Shaping a nanobody against the ribosomal silencing factor RsfS

The target is RsfS from Actinomycetota, a protein that keeps the two ribosomal subunits from joining. The site spans a largely hydrophobic stretch of beta sheet, nearby loops, and a helical region that mixes aromatic and charged side chains.

Target sequence: MPATKKAIEVANIAAAAAAEKLAENIIALDVTEPMPLTDVFLLASGRNERQVAAIADEIELKLHEAGIKYLRREGKETGRWILLDFGDVICHVMHEEDRMYYSLERLWKDCPVVKLDAVPTA

Starting nanobody: DVQLVESGGGLVQAGGSLRLSCAASGFTFDKGYTYWGRQAPGKGREWVSGIISPGNLTAYASSVKGRFTISRDNAKNTLYLQMNNLKPEDTALYYCARNVRSRSSGEAYDYWGQGTQVTVSS

Every structure here is predicted, and every verdict on binding is computed from those models rather than measured. Numbering is sequential along each chain and follows no antibody scheme. Each variant is made from, and compared with, the working design, meaning the best one so far. Substitutions are always in the nanobody.

The first variant combines Tyr33Met, Pro54Trp and Arg103Met. Tyr33 in CDR1 rests on target Leu107 and Trp108, Pro54 in CDR2 on target Trp81, and Arg103 in CDR3 on target Tyr101, with a salt bridge to target Asp98. Predicted affinity is far lower, and no reliable pose emerges. Tryptophan may be too bulky to replace a compact proline, but any of the three could be responsible.

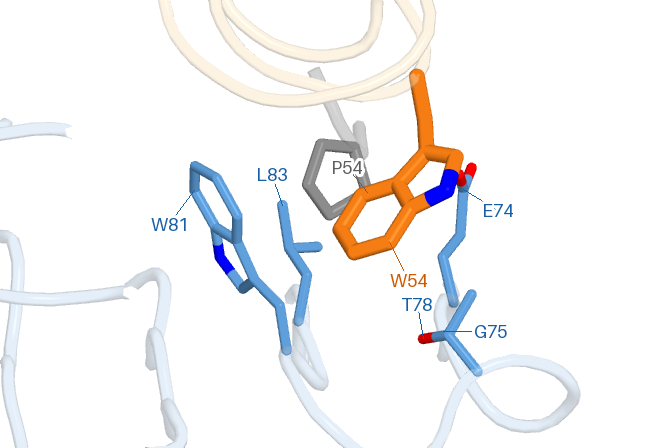
Pro54Trp near target Glu74, Thr78 and Trp81, with the old side chain gray, the new one orange and target residues blue. Only one of the repeated predictions is pictured each time, with dashes for its possible hydrogen bonds; the discussion ignores those that don't recur across predictions.

Next come Ile52Leu, Gly55Ile and Arg101Leu. Ile52 sits among target Phe41, Trp81, Leu104 and Trp108, the Gly55 backbone hydrogen-bonds to target Arg72 and Glu74, and Arg101 hydrogen-bonds to target Tyr101 and Ser103. The modelled interaction gets much weaker, leaving the nanobody's placement uncertain. One possibility is that a branched residue cannot adopt the backbone shape glycine allows.

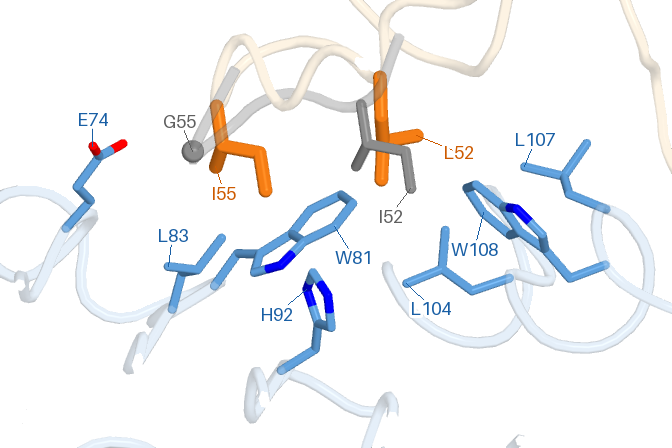
Ile52Leu and Gly55Ile beside target Glu74, Trp81, Leu104 and Trp108.

Pro54Gly with Gly106Trp changes the proline against target Trp81 and a CDR3 glycine that grazes target Met100. The pair comes out far behind in the prediction. There is no dependable pose to explain why, though a floppier CDR2 or a crowded CDR3 is plausible.

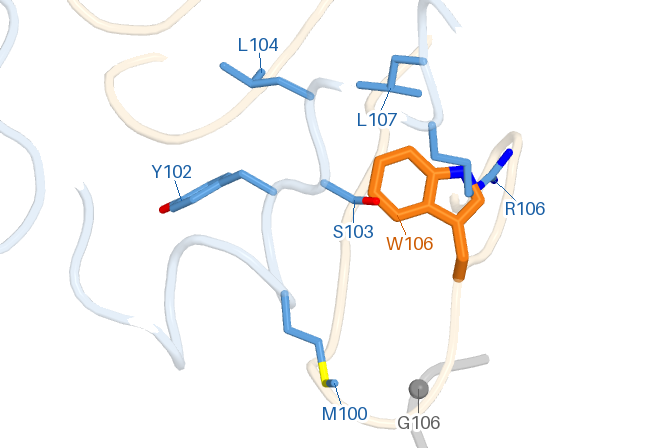
Gly106Trp overlaid on the earlier design's pose, near target Met100, Ser103 and Arg106.

Leu57Tyr, Val100Tyr and Gly106Phe add three aromatic rings. Leu57 lies against target Phe41, Leu83 and Ile90, Val100 against target Tyr101, and Gly106 at the edge of target Met100. This is expected to hurt badly, and the complex cannot be placed with confidence. The patch under Leu57 may lack room for tyrosine, although that substitution is not isolated.

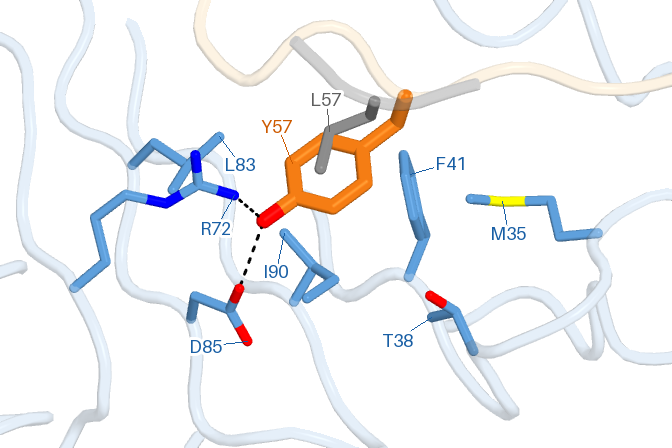
Leu57Tyr among target Phe41, Arg72, Leu83 and Ile90.

Tyr33Trp alone enlarges the ring that touches target Leu107 and Trp108. Predicted affinity is higher. The tryptophan contacts target Leu104, Arg106 and Leu107 and hydrogen-bonds to the backbone of target Tyr102. Indole probably suits this spot because it offers both a broad nonpolar face and an NH donor. Trp33 enters the working design.

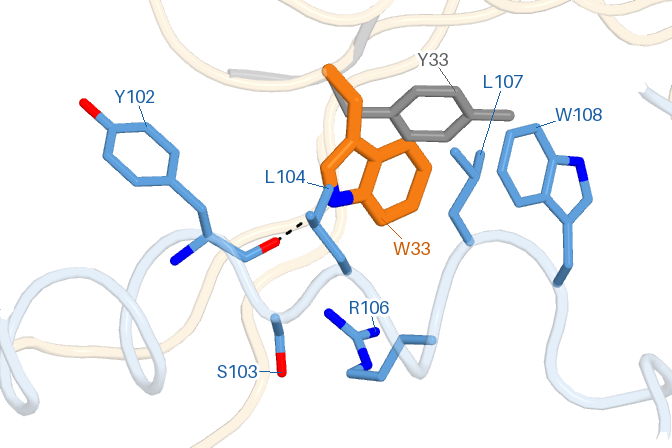
Tyr33Trp with target Tyr102, Leu104, Arg106, Leu107 and Trp108.

Trp33Phe and Gly55Lys then replace that indole and the glycine bonded to target Arg72 and Glu74. The prediction puts this variant far behind, with no trustworthy pose. Phenylalanine lacks the indole's donor, and lysine may strain the loop or repel target Arg72, but the effects cannot be separated.

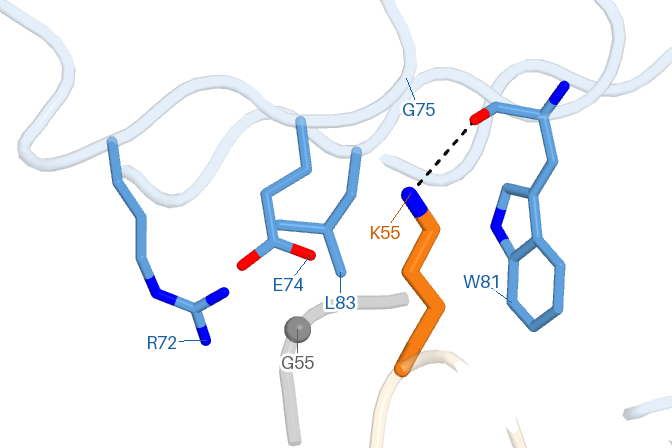
Gly55Lys near target Arg72, Glu74 and Trp81.

Another variant carries Ile52Leu, Asn99Tyr and Val100Gly. Ile52 fills the hydrophobic patch around target Phe41 and Trp81, Asn99 only brushes target Tyr102 and Arg106, and Val100 leans on target Tyr101. Predicted affinity drops sharply. The model settles on no convincing arrangement, so contacts cannot identify the cause.

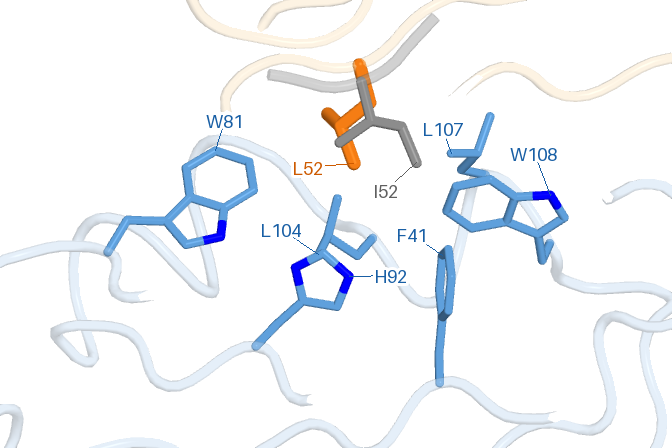
Ile52Leu surrounded by target Phe41, Trp81, Leu104 and Trp108.

Gly55Gln, Val100Tyr and Ala108Asp alter the glycine at target Arg72 and Glu74, the valine on target Tyr101, and an alanine just reaching target Arg106. The modelled interaction is far weaker and its geometry unreliable. All three variants that give position 55 a side chain have fared this way, which suggests a need for glycine, though each carries other substitutions.

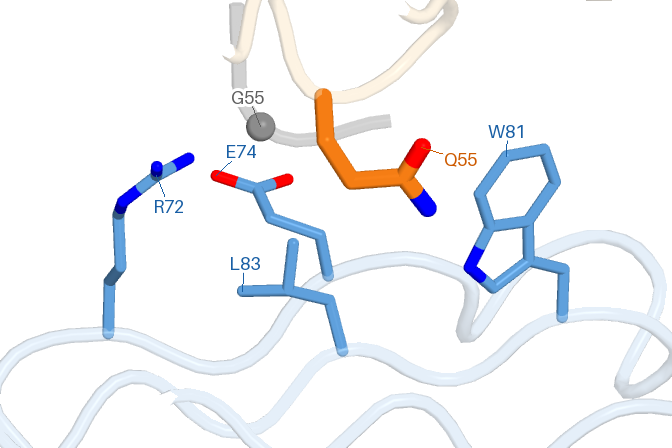
Gly55Gln beside target Arg72, Glu74, Trp81 and Leu83.

Arg103Val removes an arginine that pairs with target Asp98 and touches target Tyr101, but also sits near the positive target Arg80. Predicted affinity is essentially unchanged. Valine contacts target Glu97, while the nanobody's Lys31 picks up a salt bridge to target Asp98, perhaps offsetting the loss. The working design keeps Arg103.

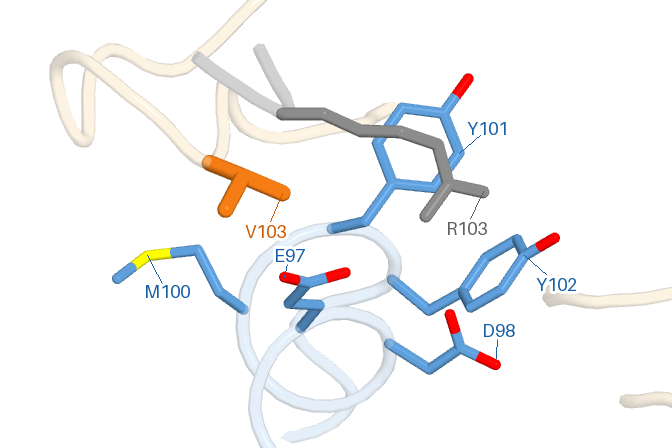
Arg103Val near target Glu97, Asp98 and Tyr101.

Lys31Tyr comes paired with Arg101Thr. Lys31 lies on target Trp81 and Tyr102, while Arg101 contacts target Met100, Tyr101 and Ser103, close to the like charge of target Arg106. The modelled interaction gets stronger. Tyr31 keeps both aromatic neighbours and hydrogen-bonds to target Asp98. Thr101 preserves the backbone bond to target Tyr101 and adds hydrogen bonds to target Arg106 and the target Met100 backbone. Better polar pairing and less repulsion probably outweigh the salt bridges lost by the nanobody's Arg103 and Asp110. Both substitutions are carried forward, with their separate shares unknown.

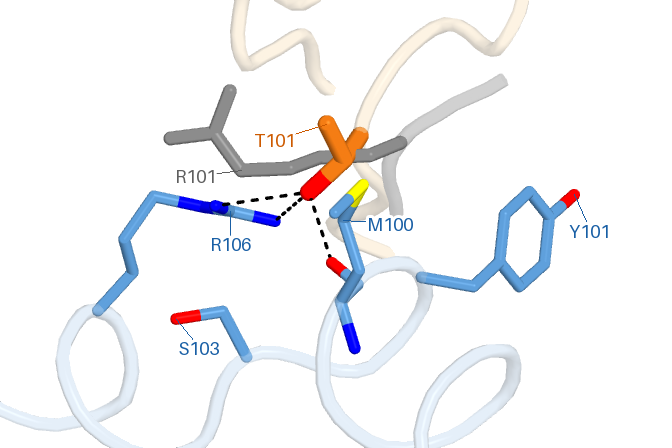
Arg101Thr with target Met100, Tyr101, Ser103 and Arg106.

Thr58Phe and Ala108His enlarge a threonine that skims target Met35 and an alanine now resting on target Arg106. Together they are expected to hurt. Phe58 hardly reaches the target, His108 has no lasting contact, and the nanobody's Trp33 and Asn99 lose interactions with target Arg106. The histidine may disturb the arrangement around that arginine.

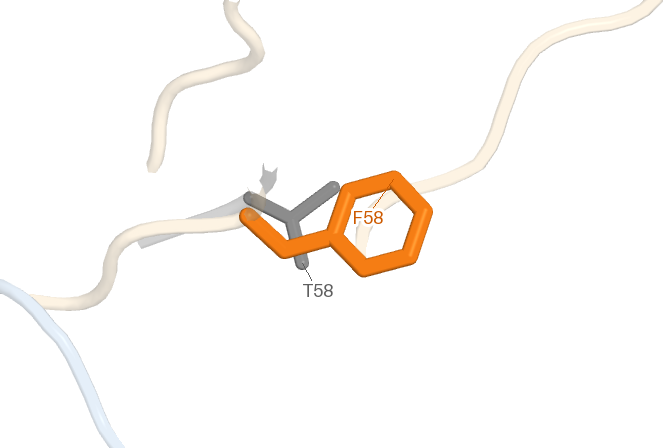
Thr58Phe, with no target residue close enough to draw.

Trp33Ile, Asn99Tyr and Val100Gly change three residues around target Arg106. Trp33 touches it along with target Tyr102, Leu104 and Leu107, Asn99 hydrogen-bonds to it, and Val100 bonds to it through the backbone while leaning on target Tyr101. This variant comes out ahead in the prediction and becomes the working design.

Ile33 contacts target Trp81, Tyr102 and Leu107, and Gly100 retains the backbone bond. Tyr99 spreads over target Tyr102, Ser103, Arg106 and Leu107, hydrogen-bonding to the arginine and to the serine and leucine backbones. The smaller residue at 33 may make room for this ring. That would fit the poor earlier showing of Asn99Tyr and Val100Gly beside Trp33, although that variant also had Ile52Leu and lacked Tyr31 and Thr101.

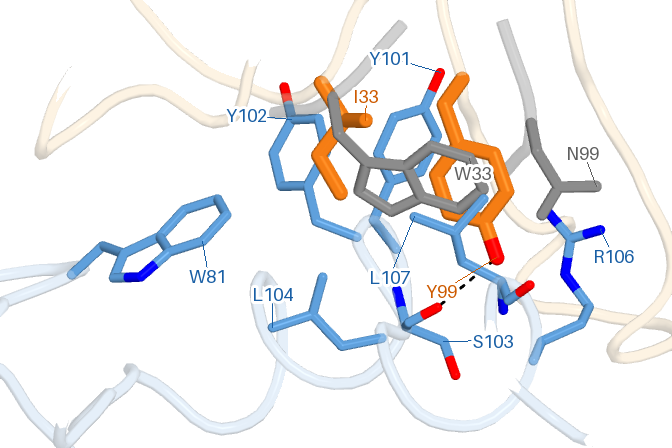
Trp33Ile and Asn99Tyr against target Trp81, Tyr102, Ser103, Arg106 and Leu107.

Ser104Asp puts a charge on a CDR3 position with no consistent target contact. The prediction stays about level. Aspartate finds no partner either, which likely explains the indifference, and Ser104 stays.

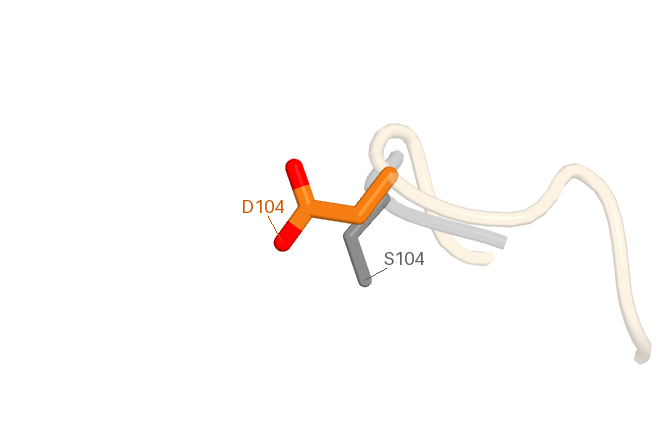
Ser104Asp, with no target residue near enough to show.

Tyr99Asp swaps the ring lying across target Tyr102, Ser103, Arg106 and Leu107 for a short acid. Predicted affinity is much lower. Asp99 forms a salt bridge with target Arg106 but gives up the packing and the bonds to the target backbone. As a single substitution, it is good evidence that charge pairing cannot replace what tyrosine supplies here.

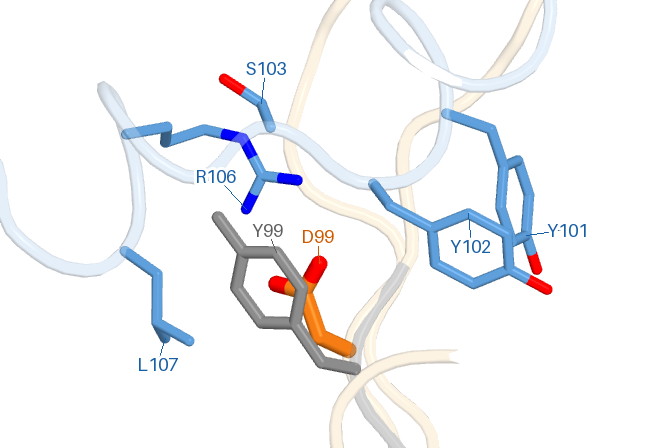
Tyr99Asp facing target Tyr102, Ser103, Arg106 and Leu107.

Back in CDR2, Ile52Leu and Leu57Asp change the residues that together cover target Phe41, Trp81, Leu83, Ile90 and Trp108. The modelled interaction weakens greatly. Leu52 trades target Trp81 for Leu104, and Asp57 leaves its hydrophobic contacts for a salt bridge with target Arg72. Uncovering the nonpolar patch is a likely cost, though Ile52Leu may contribute, since every variant containing it falls far behind.

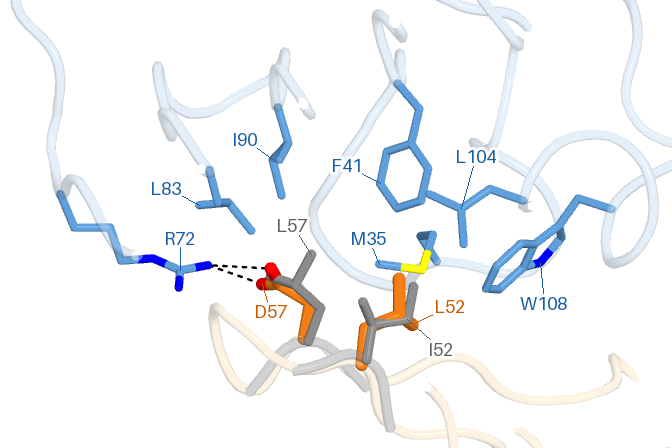
Leu57Asp and Ile52Leu with target Phe41, Arg72, Leu83, Ile90 and Trp108.

Gly100Gln adds a side chain where the backbone bonds to target Arg106. Predicted affinity is lower. Glutamine touches and hydrogen-bonds to target Tyr101, but the original bond disappears and the neighbouring Tyr99 loses its grip on target Arg106. Glycine probably helps the loop seat that tyrosine.

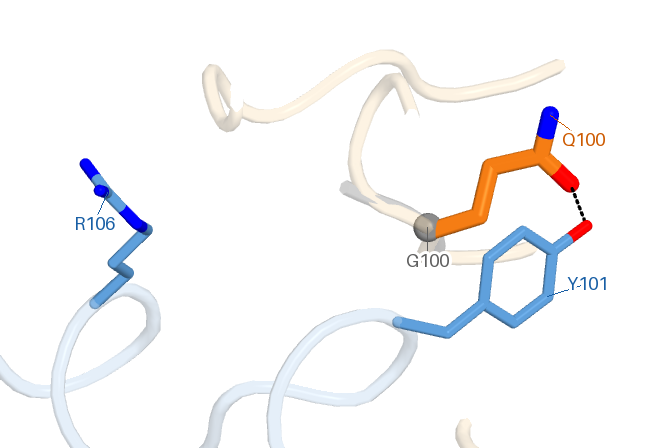
Gly100Gln near target Tyr101 and Arg106.

Tyr99Met, Gly100Glu and Thr101Tyr replace three consecutive residues that each hydrogen-bond to target Arg106, with Thr101 also pairing with the target Tyr101 backbone. The set is expected to hurt severely. Met99 keeps much of the packing, Glu100 scarcely meets the target, and the new tyrosine lies on target Met100 and Tyr101. None retains its hydrogen bonds, suggesting that packing alone is insufficient.

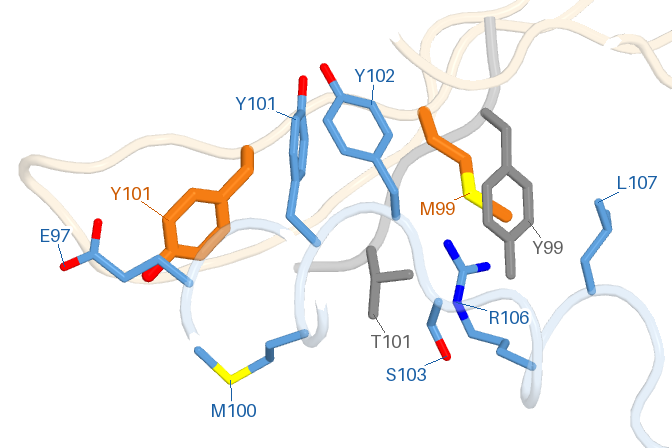
Tyr99Met and Thr101Tyr beside target Met100, Tyr101, Tyr102, Arg106 and Leu107.

Tyr99Phe, Gly100Tyr and Thr101Phe make the same stretch along target Tyr101 and Arg106 entirely aromatic. It lands far behind in the prediction. Phe99 still touches target Arg106 and Leu107, Tyr100 meets target Tyr101, and Phe101 keeps the backbone pairing. However, the hydrogen bonds from position 99 and those from this stretch to target Arg106 vanish. The missing hydroxyls and the bulk at 100 are both plausible causes.

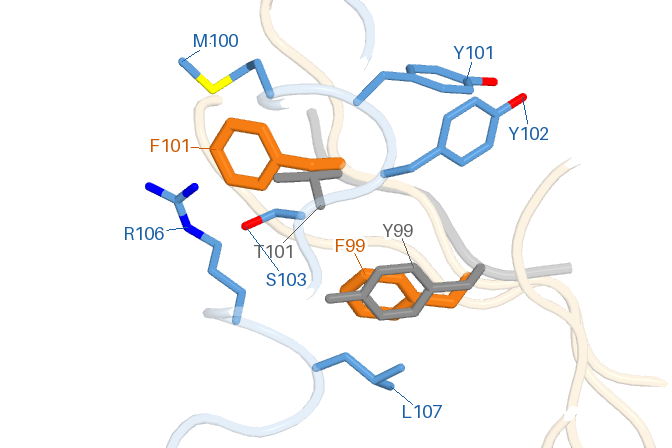
Tyr99Phe and Thr101Phe near target Tyr101, Ser103, Arg106 and Leu107.

The best design overall carries Lys31Tyr, Tyr33Ile, Asn99Tyr, Val100Gly and Arg101Thr relative to the start. Its predicted affinity is far higher, and its interface is modelled with confidence.

Final sequence: DVQLVESGGGLVQAGGSLRLSCAASGFTFDYGITYWGRQAPGKGREWVSGIISPGNLTAYASSVKGRFTISRDNAKNTLYLQMNNLKPEDTALYYCARYGTSRSSGEAYDYWGQGTQVTVSS

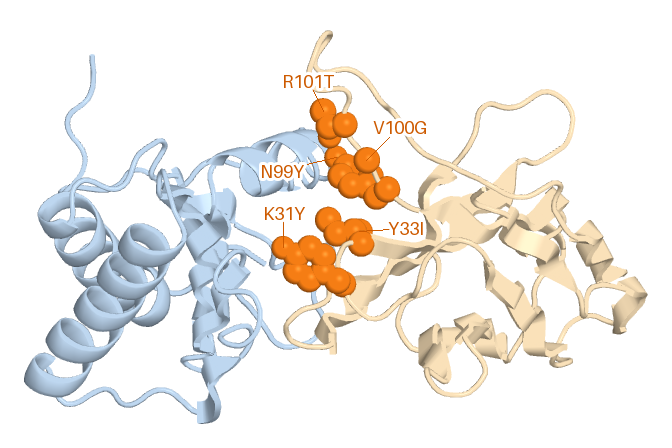
The whole final complex, with the target pale blue, the nanobody pale orange and side chains that differ from the start as orange spheres.

The predictions favor a binder that covers the target's hydrophobic patch with Ile52 and Leu57 and keeps the compact Pro54 and Gly55 between them, although these four were only changed in combinations. Framework Tyr60 and Lys65 hold the backbone of the target loop from Thr32 to Pro34. In CDR1, the favored pairing is an aromatic hydrogen-bonding residue at 31 and a hydrophobic one at 33, apparently sized to its neighbour: tryptophan with Asn99, isoleucine with Tyr99.

In CDR3, they favor tyrosine at 99 for packing and hydrogen bonds, glycine beside it, and a small, neutral, polar residue at 101, all engaging target Arg106. Positions 103 and 104 look tolerant. The changes to avoid are trading a well-packed side chain for a salt bridge, stripping the hydroxyls from 99 and 101, and adding bulk at 55, 100 or 108.